# Shaping a nanobody against an AraC family regulator

The target was a protein sequence from Phytoactinopolyspora, possibly a single domain of an AraC family transcriptional regulator. The binding site spanned several helices, their adjoining loops and an extended stretch near the N terminus. All structures and binding effects described here were computed, and none was measured.

Target sequence: MLDDAIGPDGQPVPDLELDLDVPDYVEHALRIIHKNPTEVISTAQLAQQVSIGERSLQLRFKRHLGVTPMAYVRAVRLDRIREILIDSRPGHGPTLDRISREWGFNHYGHFAAEYRNRFGERPNETLRRRPDATAT

Starting nanobody sequence: EVQLQESGGGLVQAGGSLRLSCAASGSISGAILVGWYRQAPGKQREVVAVIINGGMINYVDSVKGRFTISRDNAKNTVYLQMNSLKPEDTAVYYCNVRVFRGSITNEWGKGTLVTVSS

In silico complex, binder last:
Amino acid sequence: MLDDAIGPDGQPVPDLELDLDVPDYVEHALRIIHKNPTEVISTAQLAQQVSIGERSLQLRFKRHLGVTPMAYVRAVRLDRIREILIDSRPGHGPTLDRISREWGFNHYGHFAAEYRNRFGERPNETLRRRPDATAT
Amino acid sequence: EVQLQESGGGLVQAGGSLRLSCAASGSISGAILVGWYRQAPGKQREVVAVIINGGMINYVDSVKGRFTISRDNAKNTVYLQMNSLKPEDTAVYYCNVRVFRGSITNEWGKGTLVTVSS
């Protein structure tokens, strides 16, 4: 009965380990994910790469990062898509449908919802904010 | 590397309110964690409120229902609304951003003092 914290969406939050001391295998997993997020396809694969059990990796990601390993991978993929969309030139960027699939999102509607949940705007809204190429 | 600057601290009577702000020099939308910590005189620094990567928010029990953490990604700013303040809330409040850039690092603000008089 010691953790009754509720998130803004009404979901219980995990117990927070607020110490900055993250196990080395978690940091190693983060390096793997950030290097090639599209090549991380399962928690089991990631756990094997850092020489730990899948359940242990799940528990540590929830404790230190508040999400599952694959949820974290998807978040990194969304961050990379956003960087591409911000840098896109008018009329020359990839279609949103194509870029979402290239980064491992199988259904555009789900991708767009996840994107909005993370960034507070839809993917096409990010495209409309891109810098003017002739800024003066 | 993100630099953080807190503001909004001060002296307030018990039962009062303050709103703390933490301005970041760069984007915080991809941070692993953003949050507020505090350190009372003679005590260890403790968590107050955090927003975790998935959007989950956690509060230390002593502030639940009184404090609200939020952020504005367009302004790269994190807020702490503190209502119904008590003398035991007196502390230096620190903004914290946990980021991954080759390793996990914590960026800390310099702190803002909150004093709650009885």

Residues are numbered sequentially along each chain, without an antibody numbering scheme. Each trial made one replacement in the best binder so far, called the reference.

## CDR2 and the flank of CDR3

In trial 1, N53L left the binder's predicted hold on the target much tighter. Asn53 in CDR2 had made a hydrogen bond to target Arg118. Leucine bonded to Arg118 through its backbone and also packed against target Val67, Tyr72 and Ala75, suggesting that this patch suited a nonpolar side chain. The pose shifted, bringing binder Ile52 onto target Val67 and binder Asn58 onto target Leu16. This design became the reference.

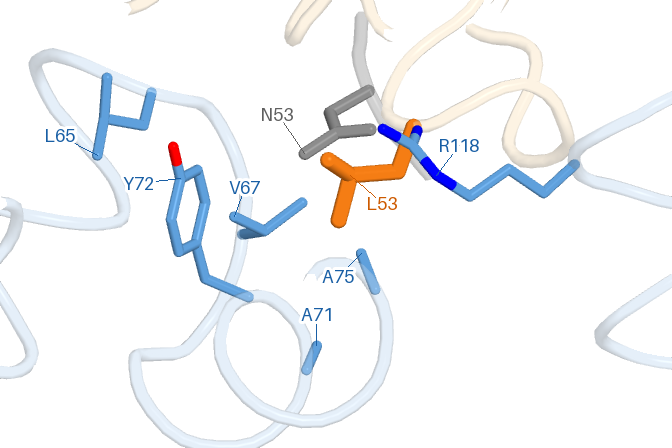
N53L is shown near target Val67, Tyr72, Ala75 and Arg118, with the old side chain gray, the new one orange and target residues blue. The close-ups each come from a single predicted structure, whose polar contacts are dashed; the text follows the consensus of the predictions, so the two can differ.

Trial 2 tested N106L, which made the binder stick less tightly in the model. Asn106 in CDR3 had only grazed target Leu20, whereas leucine packed against it. That added nonpolar contact did not explain the decline, and the reference kept asparagine.

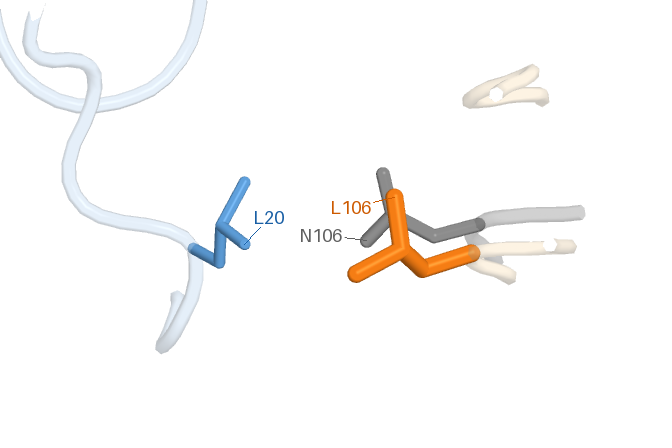
N106L is shown beside target Leu20.

## The central helices and their rim

With I32M applied in trial 3, predicted binding was reduced. Ile32 in CDR1 had rested on target Leu65 and Tyr72, but methionine kept only Leu65. The pose moved, and despite new hydrogen bonds elsewhere, binder Leu53 lost target Ala75. The flexible methionine probably fitted less well, and isoleucine stayed.

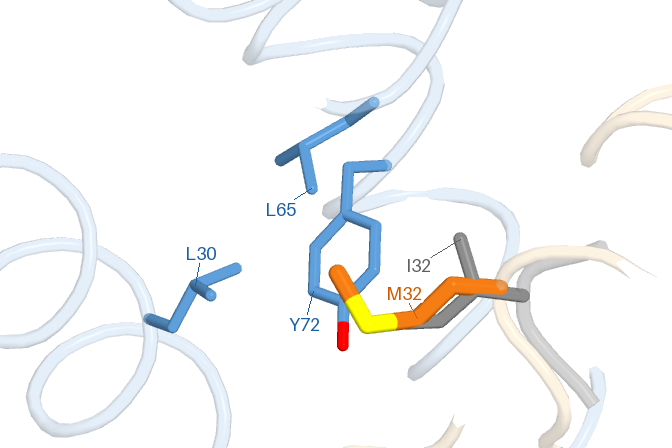
I32M is shown with target Leu30, Leu65 and Tyr72.

In trial 4, G55R left the modelled hold about as it was. Gly55 in CDR2 had brushed target Asn117, and arginine packed against it. Binder Arg71 meanwhile lost its hydrogen bond to the backbone of target Arg118, perhaps offsetting the gain. The replacement was not kept.

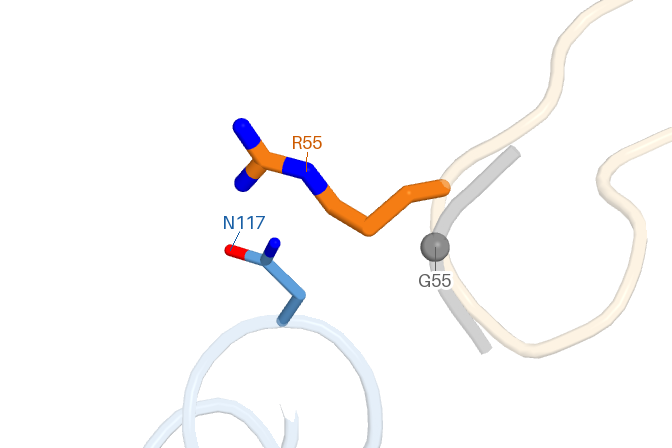
G55R is shown beside target Asn117.

F100G, in trial 5, was predicted to make the binder stick far less tightly. Phe100 in CDR3 had lain against target Leu30, Arg31 and His34. With glycine, the complex could not be modelled with confidence. The ring apparently served as an anchor, and it was retained.

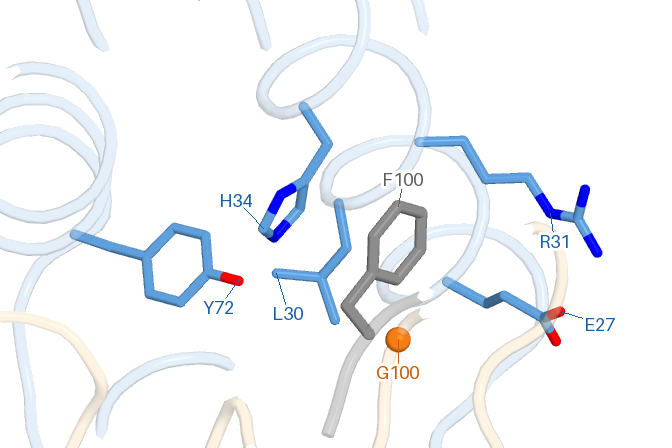
F100G is shown with target Leu30, Arg31 and His34.

With G30E applied in trial 6, binding was expected to be roughly maintained. The backbone of Gly30 in CDR1 had formed a hydrogen bond to target Arg118, while glutamate found no lasting partner. That bond seemed dispensable, and a nearby positive charge did not guarantee a salt bridge. The reference was unchanged.

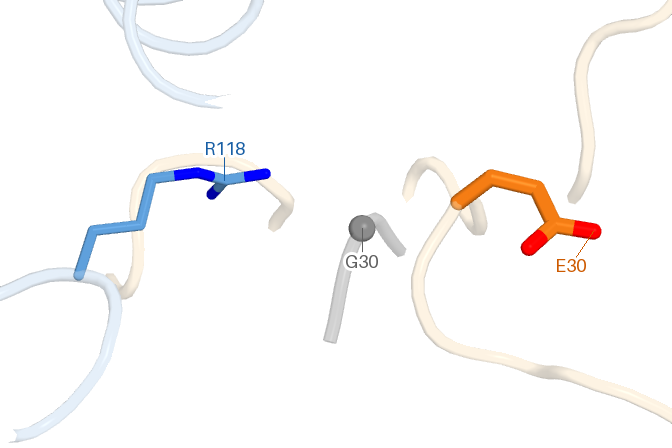
G30E is shown near target Arg118.

Trial 7 introduced G30W, which loosened the predicted hold. Tryptophan also gave up the backbone bond and only skimmed target Glu83 and Arg118. Binder Ile32 lost target Leu65, and binder Arg71 lost its bond to target Arg118. The bulky ring may have disturbed the surrounding fit, and glycine remained.

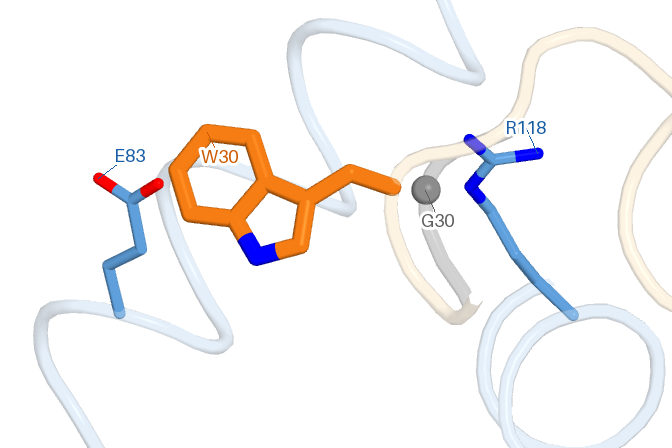
G30W is shown with target Glu83 and Arg118.

In trial 8, I32S made the binder stick less tightly in the model. Serine lost isoleucine's packing on target Leu65 and scarcely reached target Tyr72. Together with the methionine result, this suggested that the position needed enough nonpolar bulk, suitably shaped, to cover both. Isoleucine was kept.

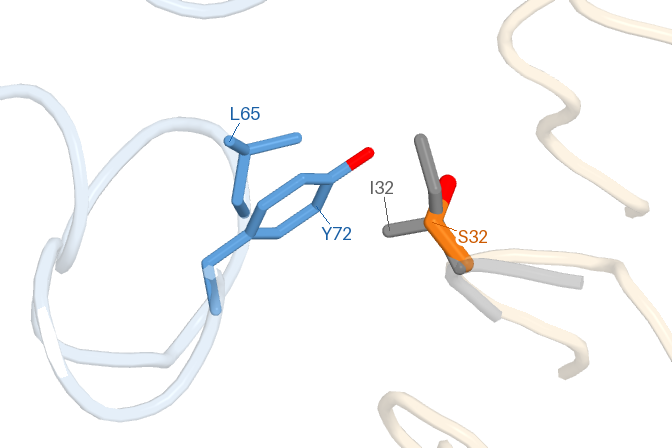
I32S is shown with target Leu65 and Tyr72.

## The Tyr72 patch and the CDR3 loop

With L53I applied in trial 9, predicted binding was reduced. Isoleucine still packed on target Val67, Tyr72 and Ala75, but the backbone bond to target Arg118 disappeared and the pose shifted. Because the two side chains are isomers, shape was the likely cause. Leucine stayed.

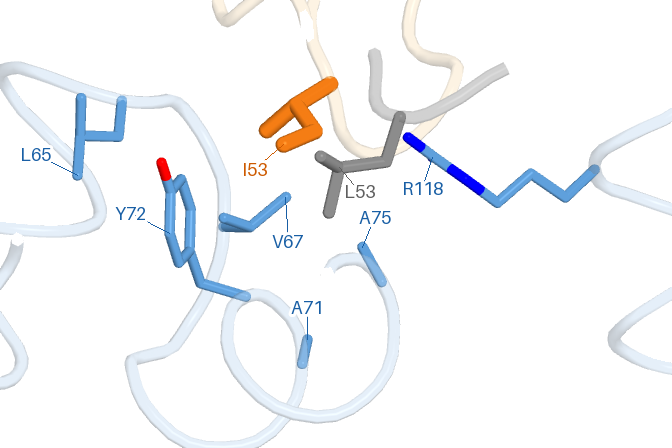
L53I is shown with target Val67, Tyr72, Ala75 and Arg118.

In trial 10, G102L left the computed hold essentially as it was. Gly102 in CDR3 had made a backbone hydrogen bond to target Arg31, which leucine merely brushed. The position seemed to contribute little, and the replacement was not carried forward.

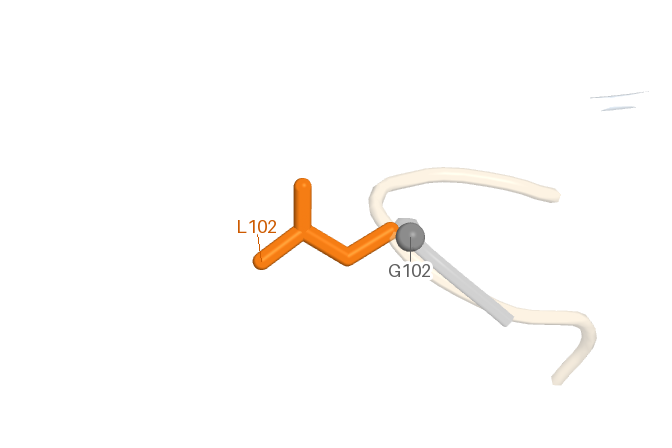
G102L is shown with no target residue close enough to be drawn.

L53V, in trial 11, was predicted to make the binder stick less tightly. Valine kept target Val67 and Ala75 but lost target Tyr72 and the backbone bond to target Arg118, and the pose moved. Valine and isoleucine both branch next to the backbone, which may have hindered that bond. The reference retained leucine.

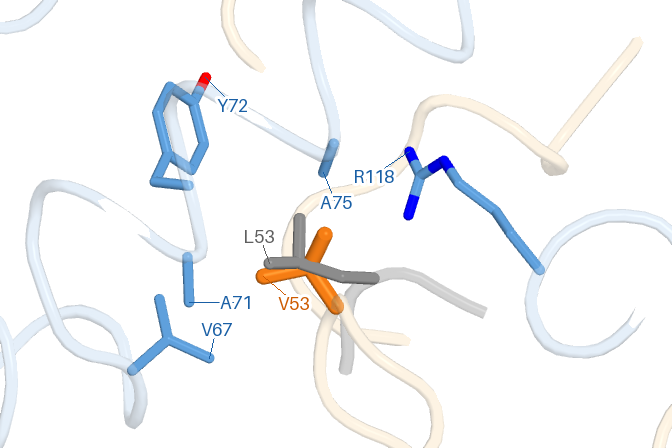
L53V is shown with target Val67, Tyr72, Ala75 and Arg118.

With R98S applied in trial 12, predicted binding was greatly reduced. Arg98 in CDR3 had packed on target Leu20 and bonded to the backbone of target His64. Serine, presumably too short, made no stable contact. The pose shifted, and binder Ile32, Val47 and Ile52 each lost packing. Arginine was kept.

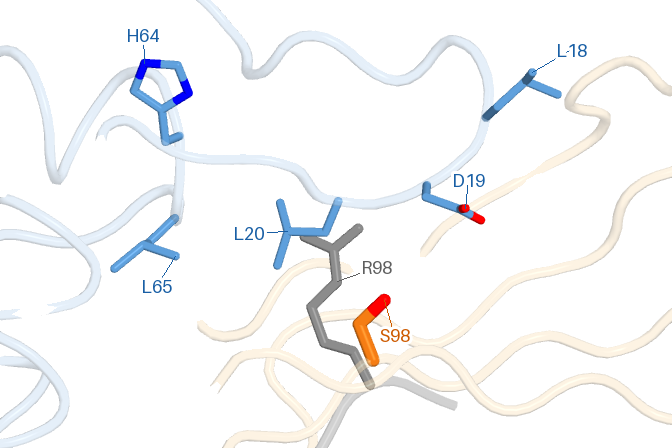
R98S is shown with target Leu20, His64 and neighboring residues.

In trial 13, I104V left the modelled hold about the same. Like Ile104 in CDR3, valine packed on target Val22 and made a backbone hydrogen bond to target Glu27, but it no longer packed on target Leu30. That contact appeared to matter little, and the reference was unchanged.

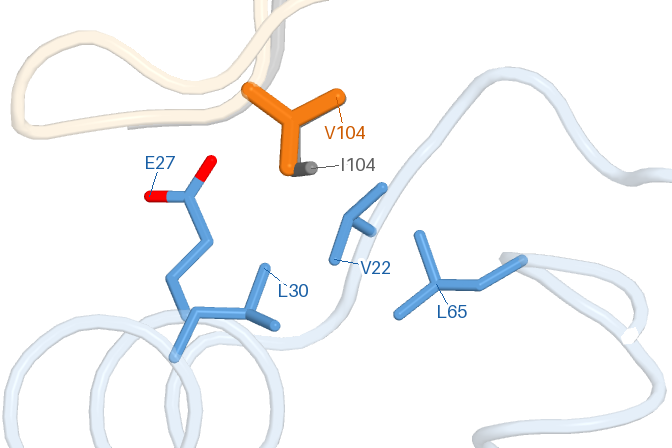
I104V is shown with target Val22, Glu27 and Leu30.

## CDR2 and the N-terminal stretch

Trial 14 tested G54N, which made the binder stick more tightly in the model. Gly54 had grazed target Asn117 and Arg118, and asparagine touched target Val67 and Asn117 just as lightly. The benefit was probably indirect. Binder Ile52 and Met56 gained packing on target Pro14 and Gln11, respectively, and binder Asn58 bonded to the Pro14 backbone. Binder Asp61 also no longer lay near the like-charged target Asp15. This design became the reference.

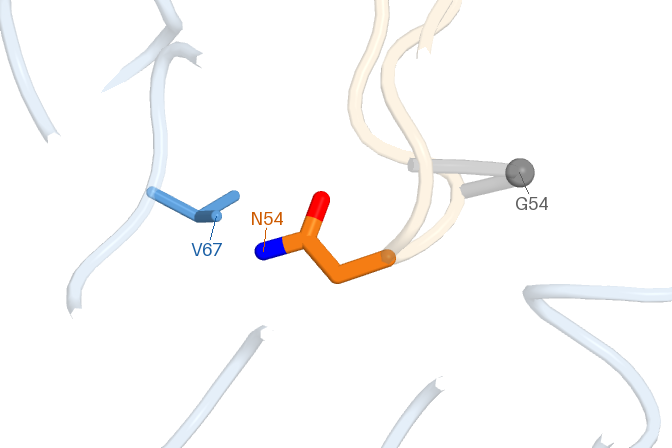
G54N is shown near target Val67, with the old binder laid onto the new pose.

With V50I applied in trial 15, predicted binding was enhanced. Val50 in CDR2 had only just reached target Pro14 and Leu16, whereas isoleucine packed on both. The extra carbon plausibly filled a nonpolar gap, outweighing the loss of contacts from binder Ile52 to target Val67 and from binder Met56 to target Gln11. The replacement joined the reference.

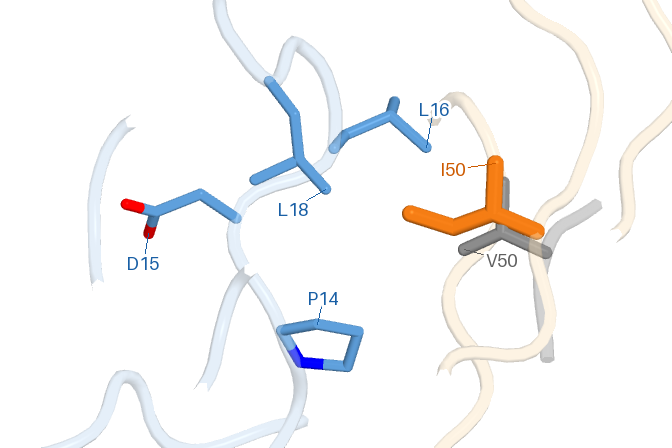
V50I is shown with target Pro14, Leu16 and their neighbors.

In trial 16, I52L left the predicted hold much looser. Leucine packed on target Pro14 and Gly66, as isoleucine had. However, binder Gly30 and Ala31 lost their backbone bonds to target Arg118, and binder Ile32 lost target Tyr72. The altered branching may have unsettled neighboring CDR1, and isoleucine stayed.

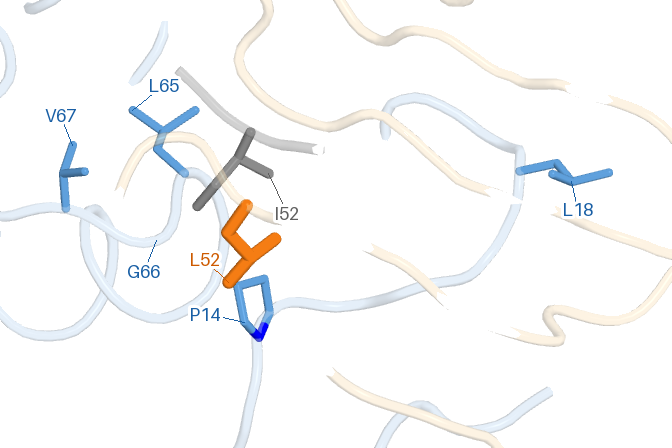
I52L is shown with target Pro14, Gly66 and nearby residues.

## CDR3 against the helices and Leu20

F100V, in trial 17, was predicted to make the binder stick far less tightly. As with glycine, no reliable pose emerged. Being nonpolar was evidently insufficient, and covering target Leu30, Arg31 and His34 probably required phenylalanine's broad ring, which was retained.

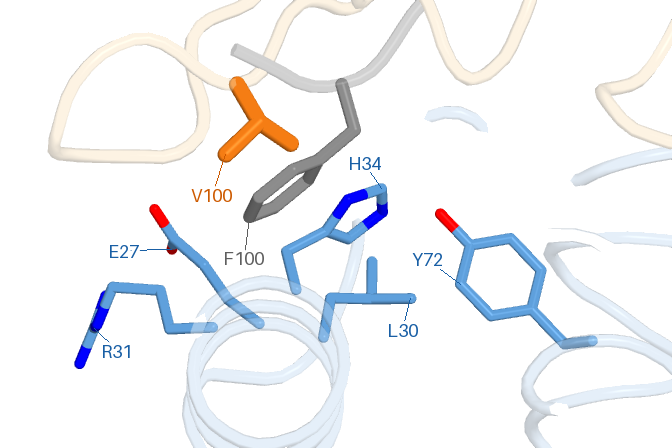
F100V is shown with target Leu30, Arg31 and His34.

With R98K applied in trial 18, predicted binding was reduced. Lysine kept the charge and the packing on target Leu20, but bonded to the backbone of target Asp19 instead of His64. Binder Val60 also lost target Leu16. Arginine's reach and flat, hydrogen-donating tip seemed to matter beyond charge alone, so it stayed.

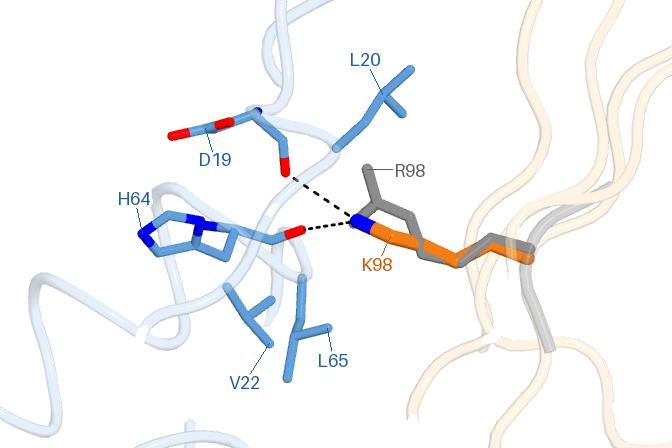
R98K is shown with target Asp19, Leu20 and His64.

## What the target wanted from a binder

The best design carried N53L+G54N+V50I, all in CDR2. It was predicted to bind far better than the starting nanobody, with a confidently modelled interface.

Final nanobody sequence: EVQLQESGGGLVQAGGSLRLSCAASGSISGAILVGWYRQAPGKQREVVAIIILNGMINYVDSVKGRFTISRDNAKNTVYLQMNSLKPEDTAVYYCNVRVFRGSITNEWGKGTLVTVSS

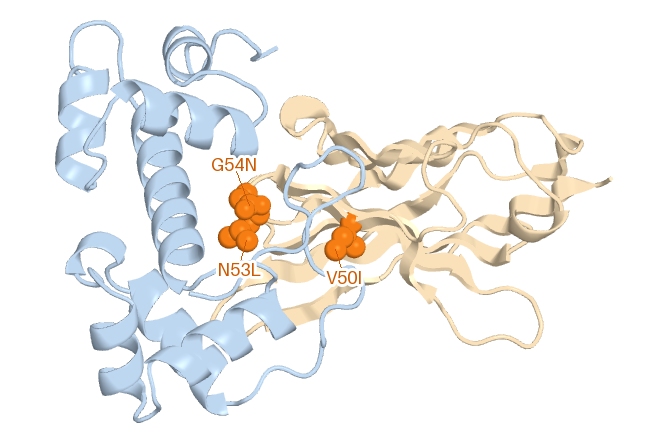
The whole final complex is shown with the target pale blue, the binder pale orange and the side chains that differ from the start as orange spheres.

In CDR3, the predictions favored a broad aromatic ring at position 100, against target Leu30, Arg31 and His34, and arginine at 98, linking target Leu20 to the His64 backbone. In CDR2, they favored leucine at 53 on target Val67, Tyr72 and Ala75, isoleucine at 50 on target Pro14 and Leu16, and isoleucine at 52 on target Pro14 and Gly66. Asparagine at 54 appeared to help indirectly. In CDR1, isoleucine at 32 best covered target Leu65 and Tyr72.

The predictions argued against shrinking binder residues 98 or 100, placing tryptophan at 30 or leucine at 106, and treating similar side chains as interchangeable at 32, 52, 53 or 98. Binder positions 55, 102 and 104 tolerated the replacements tried but gained nothing. Overall, the modelled interface favored nonpolar side chains of closely matched shape, supported by hydrogen bonds involving the backbone.